Scientist: The target is a biliverdin-producing heme oxygenase from Devosia, possibly just one domain of it, and the design is a 63-residue minibinder with three helices.

Target: MSTNSLRAALREHTAEIHARLDAAIGPFHDVESYRSFVLNNYLFRSLVEPECDAVAAWPVLPLVAAMQADMDDLKIASAPQPLAPITLPDWSTKLGALYVLEGSGVGARLLFRRAQTLGLSAEFGARHLAIQVEDMHRWPAFLAILEAADTEPAFDRSAALASAQVLFERALEIYRS

Starting design: MSFEEELDEILEAFLNGKLTPEEFRERVRALFKDNRDDFGFTEDEIEDFLDFFDYFLFFVRAR

Here is the predicted structure of the unmutated complex.
Amino acid sequence: MSTNSLRAALREHTAEIHARLDAAIGPFHDVESYRSFVLNNYLFRSLVEPECDAVAAWPVLPLVAAMQADMDDLKIASAPQPLAPITLPDWSTKLGALYVLEGSGVGARLLFRRAQTLGLSAEFGARHLAIQVEDMHRWPAFLAILEAADTEPAFDRSAALASAQVLFERALEIYRS
Amino acid sequence: MSFEEELDEILEAFLNGKLTPEEFRERVRALFKDNRDDFGFTEDEIEDFLDFFDYFLFFVRAR
């Protein structure tokens, strides 16, 4: 009964919190709501990206600098209070977190198209989205890494599931604040 | 037309209300299937990709 793939388990485990996060993000129909999206996403990735840097098999996609540049274009000042840190102590927790980050990249093409309808581009205001949509091979390559990791005796599937859930929960806290 | 251009057309049609969510899924699925040699997508990977879009379909078209 528990023989589904790691990616299927991750999807099932996080489905409810993912839906809540998407509802909290909402559509961005105008530049003002897009500005809120960029700021919140910047805060979230600033917590997570440093914790994913040691996964040699899958380097995290570094978006924080691009998000800062996009915020500069849009004149967004970052003054929020620091959120509690995230700790991803091992390979299993890091891969669970990367599932969330890489999965959000799947949706980035739809979001980038929306940003373009607002007059934004890879050169102004939407660099962080454009980076995520450059390589259509990235998602299937990441899923192959998950599949390989799940065959290793030392891999802790429960830890990966829990870290993905925690990431969605922290993102939701940021978007609701 | 390139894969990226076709995908962008499908996305634009969806954002402008010209496609139902099911039509969007079928158009994206067909596009990825026609290009699987270039991207290496399996059927399961295509469905996982589409399932991630499900979380955005409602909210992107909320009007």
């Amino acid at each position: 009964m528990s023989t589904n793939s790691l990616r299927a388990a991750l999807r099932e485990h996080t489905a409810e919190i993912h839906a809540r996060l998407d509802a909290a993000i909402g559509p961005f129909h105008d530049v003002e709501s897009y500005r809120s999206f960029v700021l919140n996403n910047y805060l979230f990735r600033s917590l997570v990206e440093p914790e994913c840097d040691a996964v040699a098999a899958w380097p995290v996609l570094p978006l924080v600098a691009a998000m800062q540049a996009d915020m500069d274009d849009l004149k967004i000042a970052s003054a929020p209070q620091p959120l509690a840190p995230i700790t991803l102590p091992d390979w299993s927790t890091k891969l669970g977190a990367l599932y969330v980050l890489e999965g959000s990249g799947v949706g980035a093409r739809l979001l980038f198209r929306r940003a373009q309808t607002l007059g934004l581009s890879a050169e102004f205001g939407a660099r962080h989205l454009a980076i995520q949509v450059e390589d259509m091979h990235r998602w299937p390559a990441f899923l192959a890494i998950l599949e390989a990791a799940d065959t290793e005796p030392a891999f802790d599937r429960s830890a990966a599931l829990a870290s993905a859930q925690v990431l969605f929960e922290r993102a939701l806290e940021i978007y609701r604040s | 037309m390139s894969f990226e251009e076709e995908l962008d057309e499908i996305l634009e049609a969806f954002l402008n209300g010209k496609l139902t969510p099911e039509e969007f899924r079928e158009r994206v699925r067909a596009l990825f299937k026609d290009n699987r040699d270039d991207f290496g997508f399996t059927e399961d990977e295509i469905e996982d990709f589409l399932d991630f879009f499900d979380y955005f379909l409602f909210f992107v078209r909320a009007r």

How does the design sit on the target?

Colleague: The prediction cannot place it reliably. All the structures and binding outcomes here are computed, and none has been measured.

Scientist: The first trial makes L15Y in the binder's first helix and F49S, D51R and F59W in its third, with no known contacts to go on. Is this a better binder than the baseline, our best design so far?

Colleague: No, it's predicted to be poorer, so the starting design stays. Its placement is still uncertain, and contacts cannot explain the drop.

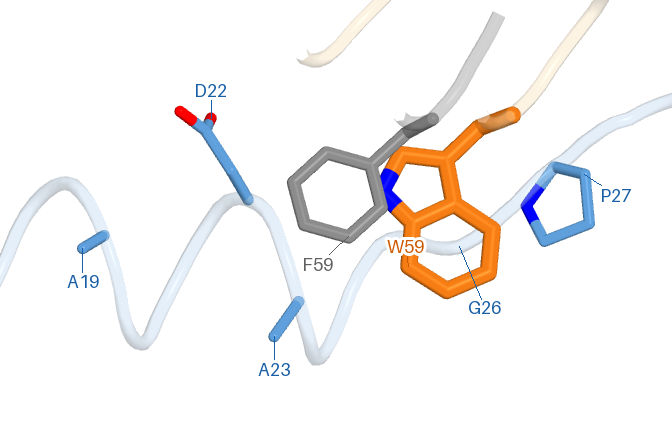
Binder swap F59W near target A19, D22, A23, G26 and P27, with the old side chain gray, the new one orange and target residues blue. Each close-up shows one of several predicted models, with close polar atoms joined by dashes; the discussion ignores those that don't recur across predictions.

Scientist: Should P21Q, in the binder's second helix, go into affinity maturation?

Colleague: It's optional, as predicted binding seems unaffected. There is no dependable pose with either residue, and P21 stays.

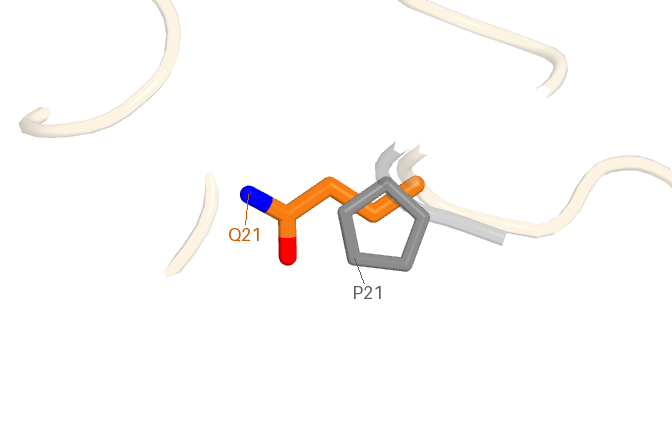
Binder swap P21Q, with no target residue close enough to draw.

Scientist: What do you predict for target engagement with L15W, F39H and F49K, one swap in each helix?

Colleague: Probably weaker engagement, so none is kept. The binder remains unplaced, which leaves the cause open.

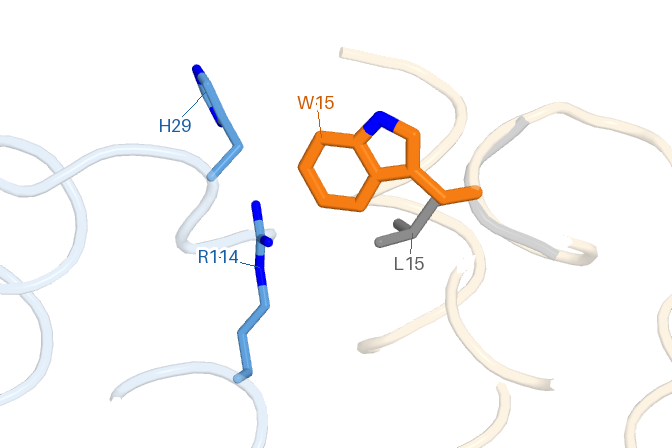
Binder swap L15W near target H29 and R114, with the old binder laid onto the new pose.

Scientist: If the third helix carried E45G and F56Y, at positions with no established contacts, would binding get stronger?

Colleague: Yes, it's expected to, and this becomes the baseline. A credible pose appears, with binder Y56 against target G107 and L111 and hydrogen-bonded to the backbone of S104. Binder G45 only grazes target W139 and L143. Tyrosine's added hydroxyl may help fix the helix in place, though the swaps aren't tested separately.

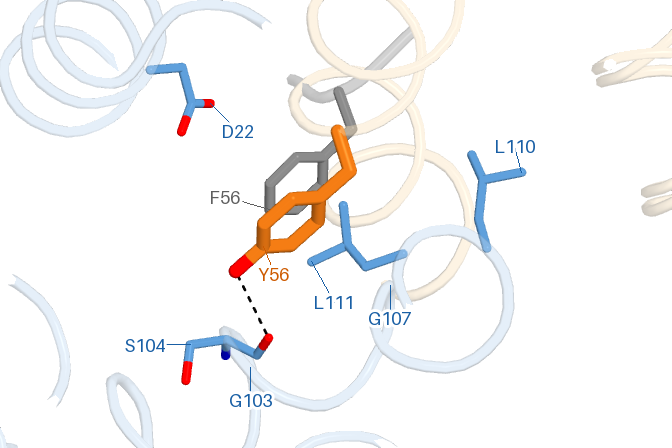
Binder swap F56Y among target D22, G103, S104, G107, L110 and L111.

Scientist: Next come L11I, L15I and F53L. In the first helix, L11 touches target R109, L110 and R113, and L15 the latter two. F53, in the third, meets target V106, G107 and L110. Do they improve, impair or maintain binding?

Colleague: They likely improve it, and all are kept. I11 holds the same partners, I15 keeps target R113, and L53 keeps V106 and L110. Binder F24 and F41 now reach target L110 and W139, although binder D8 loses its salt bridge to R113. Reshaped hydrophobic side chains may let the helices settle better.

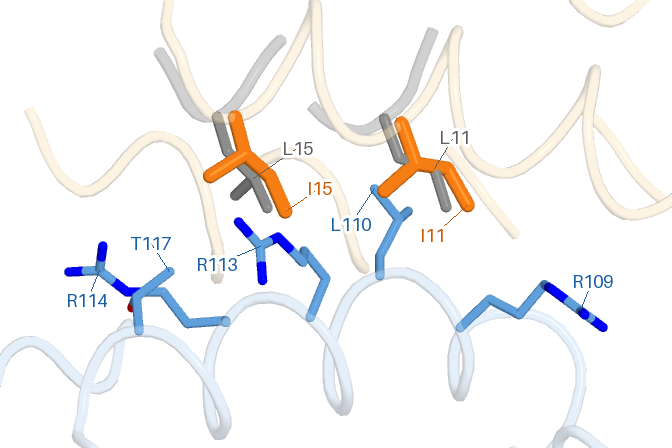
Binder swaps L11I and L15I beside target R109, L110, R113, R114 and T117.

Scientist: In the third helix, Y55 rests on target H18, A19 and D22, and F59 on target I25, G26 and L111. Do Y55L and F59L make a better binder?

Colleague: No, the prediction puts it on par, and the baseline stands. L55 retains only target H18, while L59 adds D22. Binder V60 gains a backbone hydrogen bond to target R114, but binder D51 loses its salt bridge to target R11. Gains and losses may cancel.

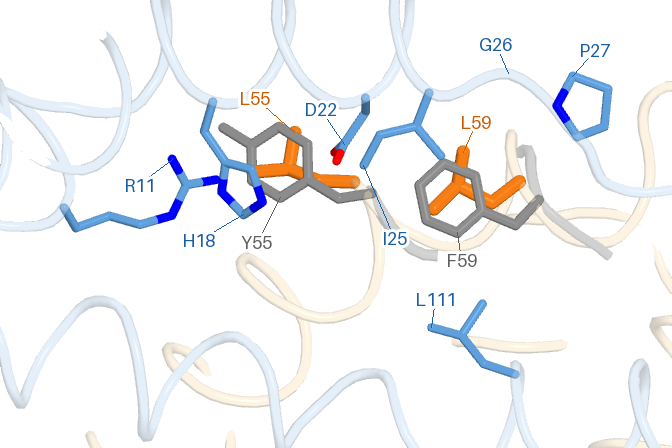
Binder swaps F59L and Y55L near target R11, H18, D22, I25, G26, P27 and L111.

Scientist: Should F52M, Y55F, F59L and R63Q go into maturation? F52 contacts target H18, Y99, G103, V106 and W139, Y55 and F59 sit as before, and the terminal R63 hydrogen-bonds to target H29.

Colleague: Yes, they seem to boost predicted binding, and all carry forward. M52 keeps every partner but target H18, F55 lies against H18 and D22, L59 preserves its contacts, and Q63 touches H29 without the bond. Binder Y56 gains a hydrogen bond to the target's G103 backbone. Flexible methionine may suit that largely hydrophobic patch, but no swap can take sole credit.

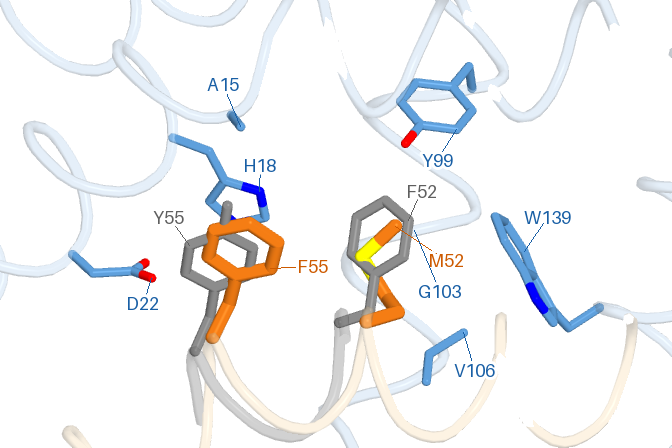
Binder swaps F52M and Y55F among target A15, H18, D22, Y99, G103, V106 and W139.

Scientist: E12, in the first helix, forms a salt bridge with target R113. F39, in the second, leans on target M136 and H137. What would E12D and F39I do to engagement?

Colleague: Probably strengthen it, so both join the baseline. The shorter D12 keeps the salt bridge. I39 gives up the ring's contacts and makes a backbone hydrogen bond to target H137, which binder D38 made before. Those contacts don't clearly explain the gain.

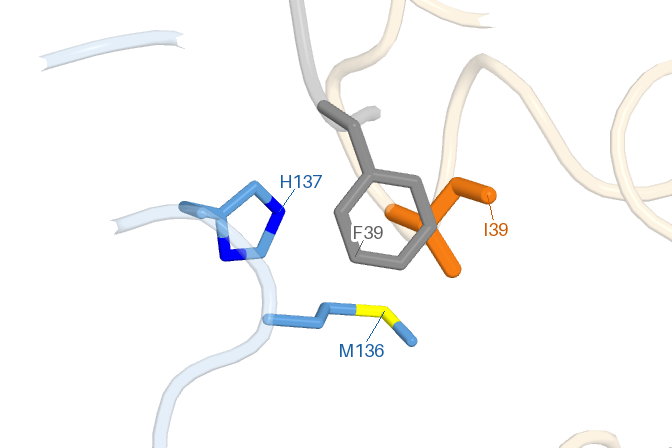
Binder swap F39I beside target M136 and H137.

Scientist: Binder I11 lies against target R109, L110 and R113. Would I11Y alone make binding stronger?

Colleague: Yes, in the model it would, and it's kept. Y11 has the same partners, while binder I15 regains target L110 and binder D48 forms a salt bridge with target R11. A broad ring plausibly covers the leucine and the arginines' long stems better than isoleucine does.

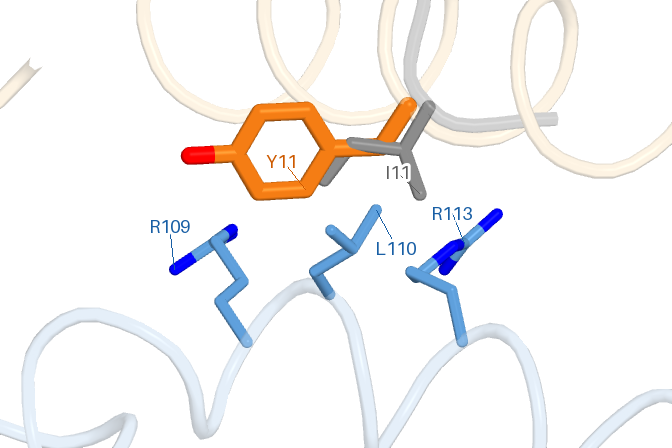
Binder swap I11Y against target R109, L110 and R113.

Scientist: In the third helix, F49 touches target V106 and W139, and F55 spans target A15, H18, A19 and D22. What's your estimate for F49W with F55R?

Colleague: They likely maintain binding, and neither is adopted. W49 adds target M136. R55 hydrogen-bonds to target H18, but loses its other partners and brings positive charge near target R11. Repulsion may offset what is gained.

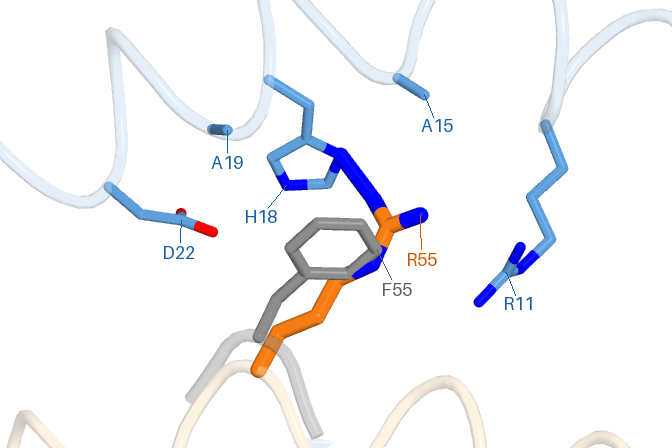
Binder swap F55R near target R11, A15, H18, A19 and D22.

Scientist: Now K33L, G45Q and R61E. K33 in the second helix and G45 in the third have no lasting target contact, and R61 in the tail just brushes target H29 and R114. Is this a better binder?

Colleague: Yes, it's predicted to be, and it becomes the baseline. L33 still has no stable partner, Q45 meets target P140, and E61 makes a backbone hydrogen bond to target R114. An acid may suit that arginine's surroundings, and glutamine favors a helix more than glycine does, but their contributions can't be separated.

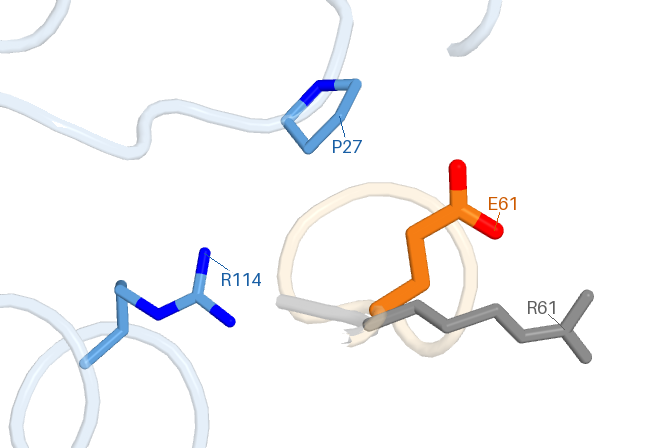
Binder swap R61E near target P27 and R114.

Scientist: F24, in the second helix, touches target L110. F58, in the third, covers target D22, A23, G26 and P27. Should F24W and F58L go into maturation?

Colleague: No, they seem to undermine predicted binding and are dropped. W24 loses steady contact with the target, and L58 reaches only D22. Tryptophan may be too bulky for its site, and leucine too small to span the end of the target's helix and the adjoining loop.

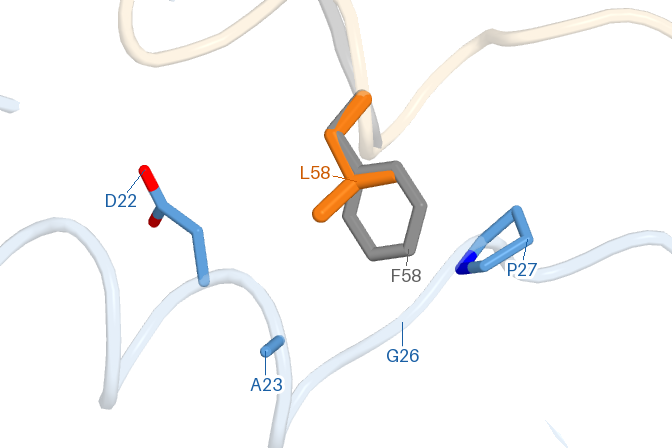
Binder swap F58L beside target D22, A23, G26 and P27.

Scientist: How would F49Y, F55P and Y56H affect engagement? F49 now touches target V106, and F55 target A15 and H18. Y56 contacts target H18, S104 and G107 and bonds to the S104 backbone.

Colleague: Probably weaker engagement, so the baseline holds. Y49 adds target M136, and P55 keeps only H18. H56 hydrogen-bonds to target D22 and the G103 backbone instead of S104. Proline may distort the helix, which would fit binder F58 slipping off target G26 and P27.

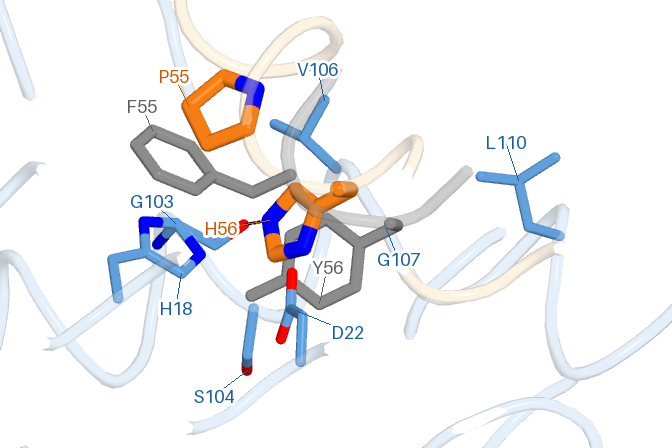
Binder swaps Y56H and F55P among target H18, D22, G103, S104, V106, G107 and L110.

Scientist: Q45 rests on target P140. V60, ending the third helix, nestles against target L110, L111 and R114, with a backbone hydrogen bond to R114. Would Q45F and V60F strengthen binding?

Colleague: No, it's predicted to weaken sharply, and both are discarded. F45 adds target W139 and L143, but F60 loses L111 and the hydrogen bond. A ring may not fit where valine does, although either swap could be responsible.

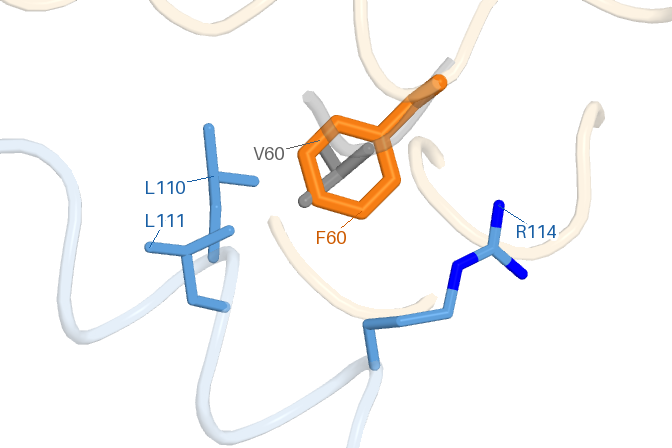
Binder swap V60F near target L110, L111 and R114.

Scientist: F41, in the loop before the third helix, lies across target M136, H137 and P140. F49 touches target V106, and A62 in the tail skims target H29 and R114. Do F41P, F49L and A62H improve, impair or maintain binding?

Colleague: They likely impair it severely, and none is kept. P41 makes no lasting contact, L49 and H62 hardly reach the target, and binder Q45 leaves target P140. Losing the phenylalanines probably loosens the hold on the target's M136 to P140 stretch and V106.

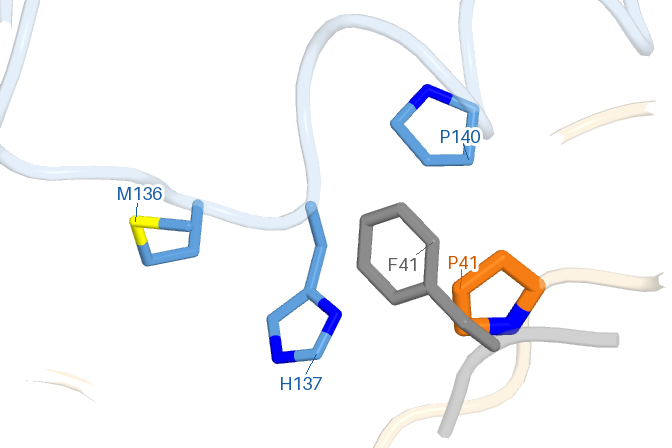
Binder swap F41P beside target M136, H137 and P140.

Scientist: Binder M52 sits against target Y99, G103, V106 and W139. Does M52I give a better binder?

Colleague: No, they're modelled as on par, and methionine stays. I52 keeps only V106 and W139, while binder F41 gains target W139 and binder D44 a salt bridge to target R7. A shorter hydrophobic residue seems tolerable, perhaps because contacts elsewhere compensate.

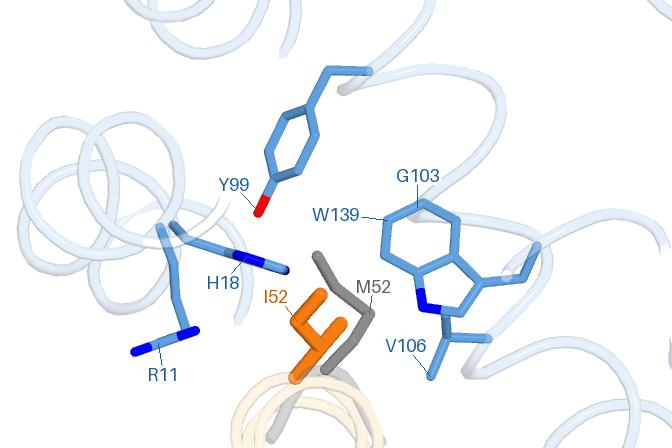
Binder swap M52I among target R11, H18, Y99, G103, V106 and W139.

Scientist: Should M52R and Y56H go into maturation? M52 has those same partners, and Y56 still meets target H18, S104 and G107.

Colleague: No, predicted binding seems to suffer, so they're left out. R52 keeps its partners and adds hydrogen bonds to target Y99 and the G103 backbone. H56 keeps the S104 bond but loses target H18. The new bonds may not repay burying a charge, and the smaller ring could also cost something.

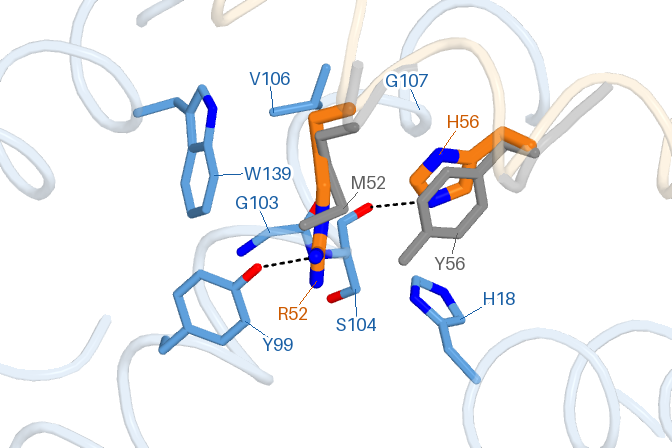
Binder swaps M52R and Y56H among target H18, Y99, G103, S104, V106, G107 and W139.

Scientist: What about Y56G alone, removing the side chain that meets target H18, S104 and G107?

Colleague: Probably weaker engagement, and tyrosine stays. G56 merely grazes target L110, the S104 hydrogen bond is gone, and binder F58 loses target G26 and P27. Glycine likely leaves a gap and makes the helix less stable.

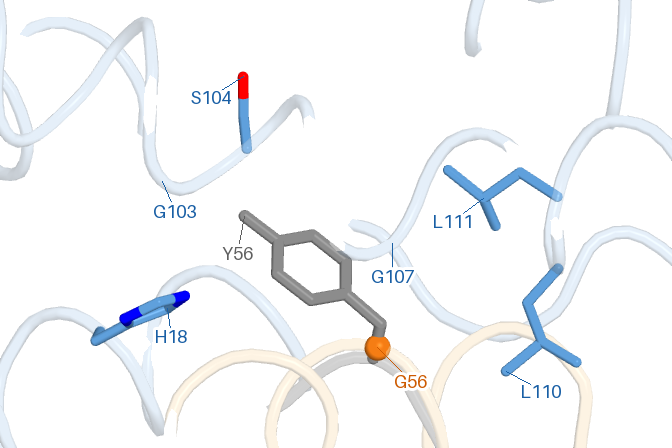
Binder swap Y56G among target H18, G103, S104, G107, L110 and L111.

Scientist: Which design is best overall?

Colleague: The one completed by K33L, G45Q and R61E. It has a confidently modelled interface and is predicted to bind far better than the start.

Final design: MSFEEELDEIYDAFINGKLTPEEFRERVRALFLDNRDDIGFTEDQIEDFLDMLDFYLFLVEAQ

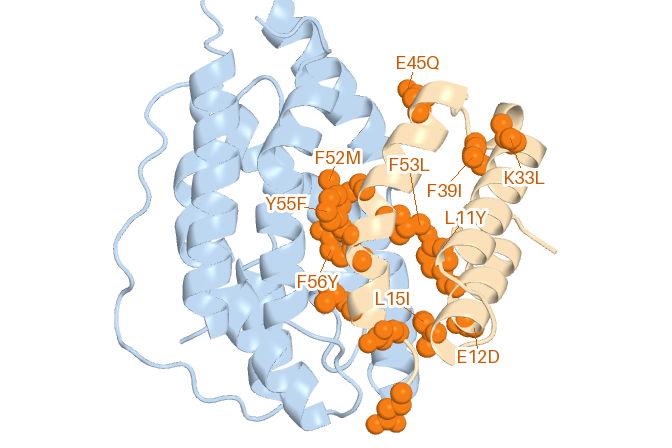
The whole final complex, with the target pale blue, the binder pale orange and side chains that differ from the start as orange spheres.

Scientist: So what does this target want from a binder?

Colleague: The predictions favor a largely hydrophobic third helix laid along target H18 to P27 and G103 to L111. They favor tyrosine at binder 56, bonded to the target's S104 backbone, methionine or isoleucine at 52, phenylalanine at 58, and compact hydrophobic residues at 53, 59 and 60. Binder 55 is more forgiving.

On the flanks, they favor binder Y11 across target R109, L110 and R113, and binder F41 over target M136, H137 and P140. Acids complement the target's arginines: binder D8 and D12 pair with R113, D48 with R7, and D51 with target R11.

They disfavor glycine at binder 56. Judging from combined swaps only, they also argue against proline at 41 or 55, arginine at 52, histidine at 56, extra bulk at 24 or 60, and a smaller side chain at 58.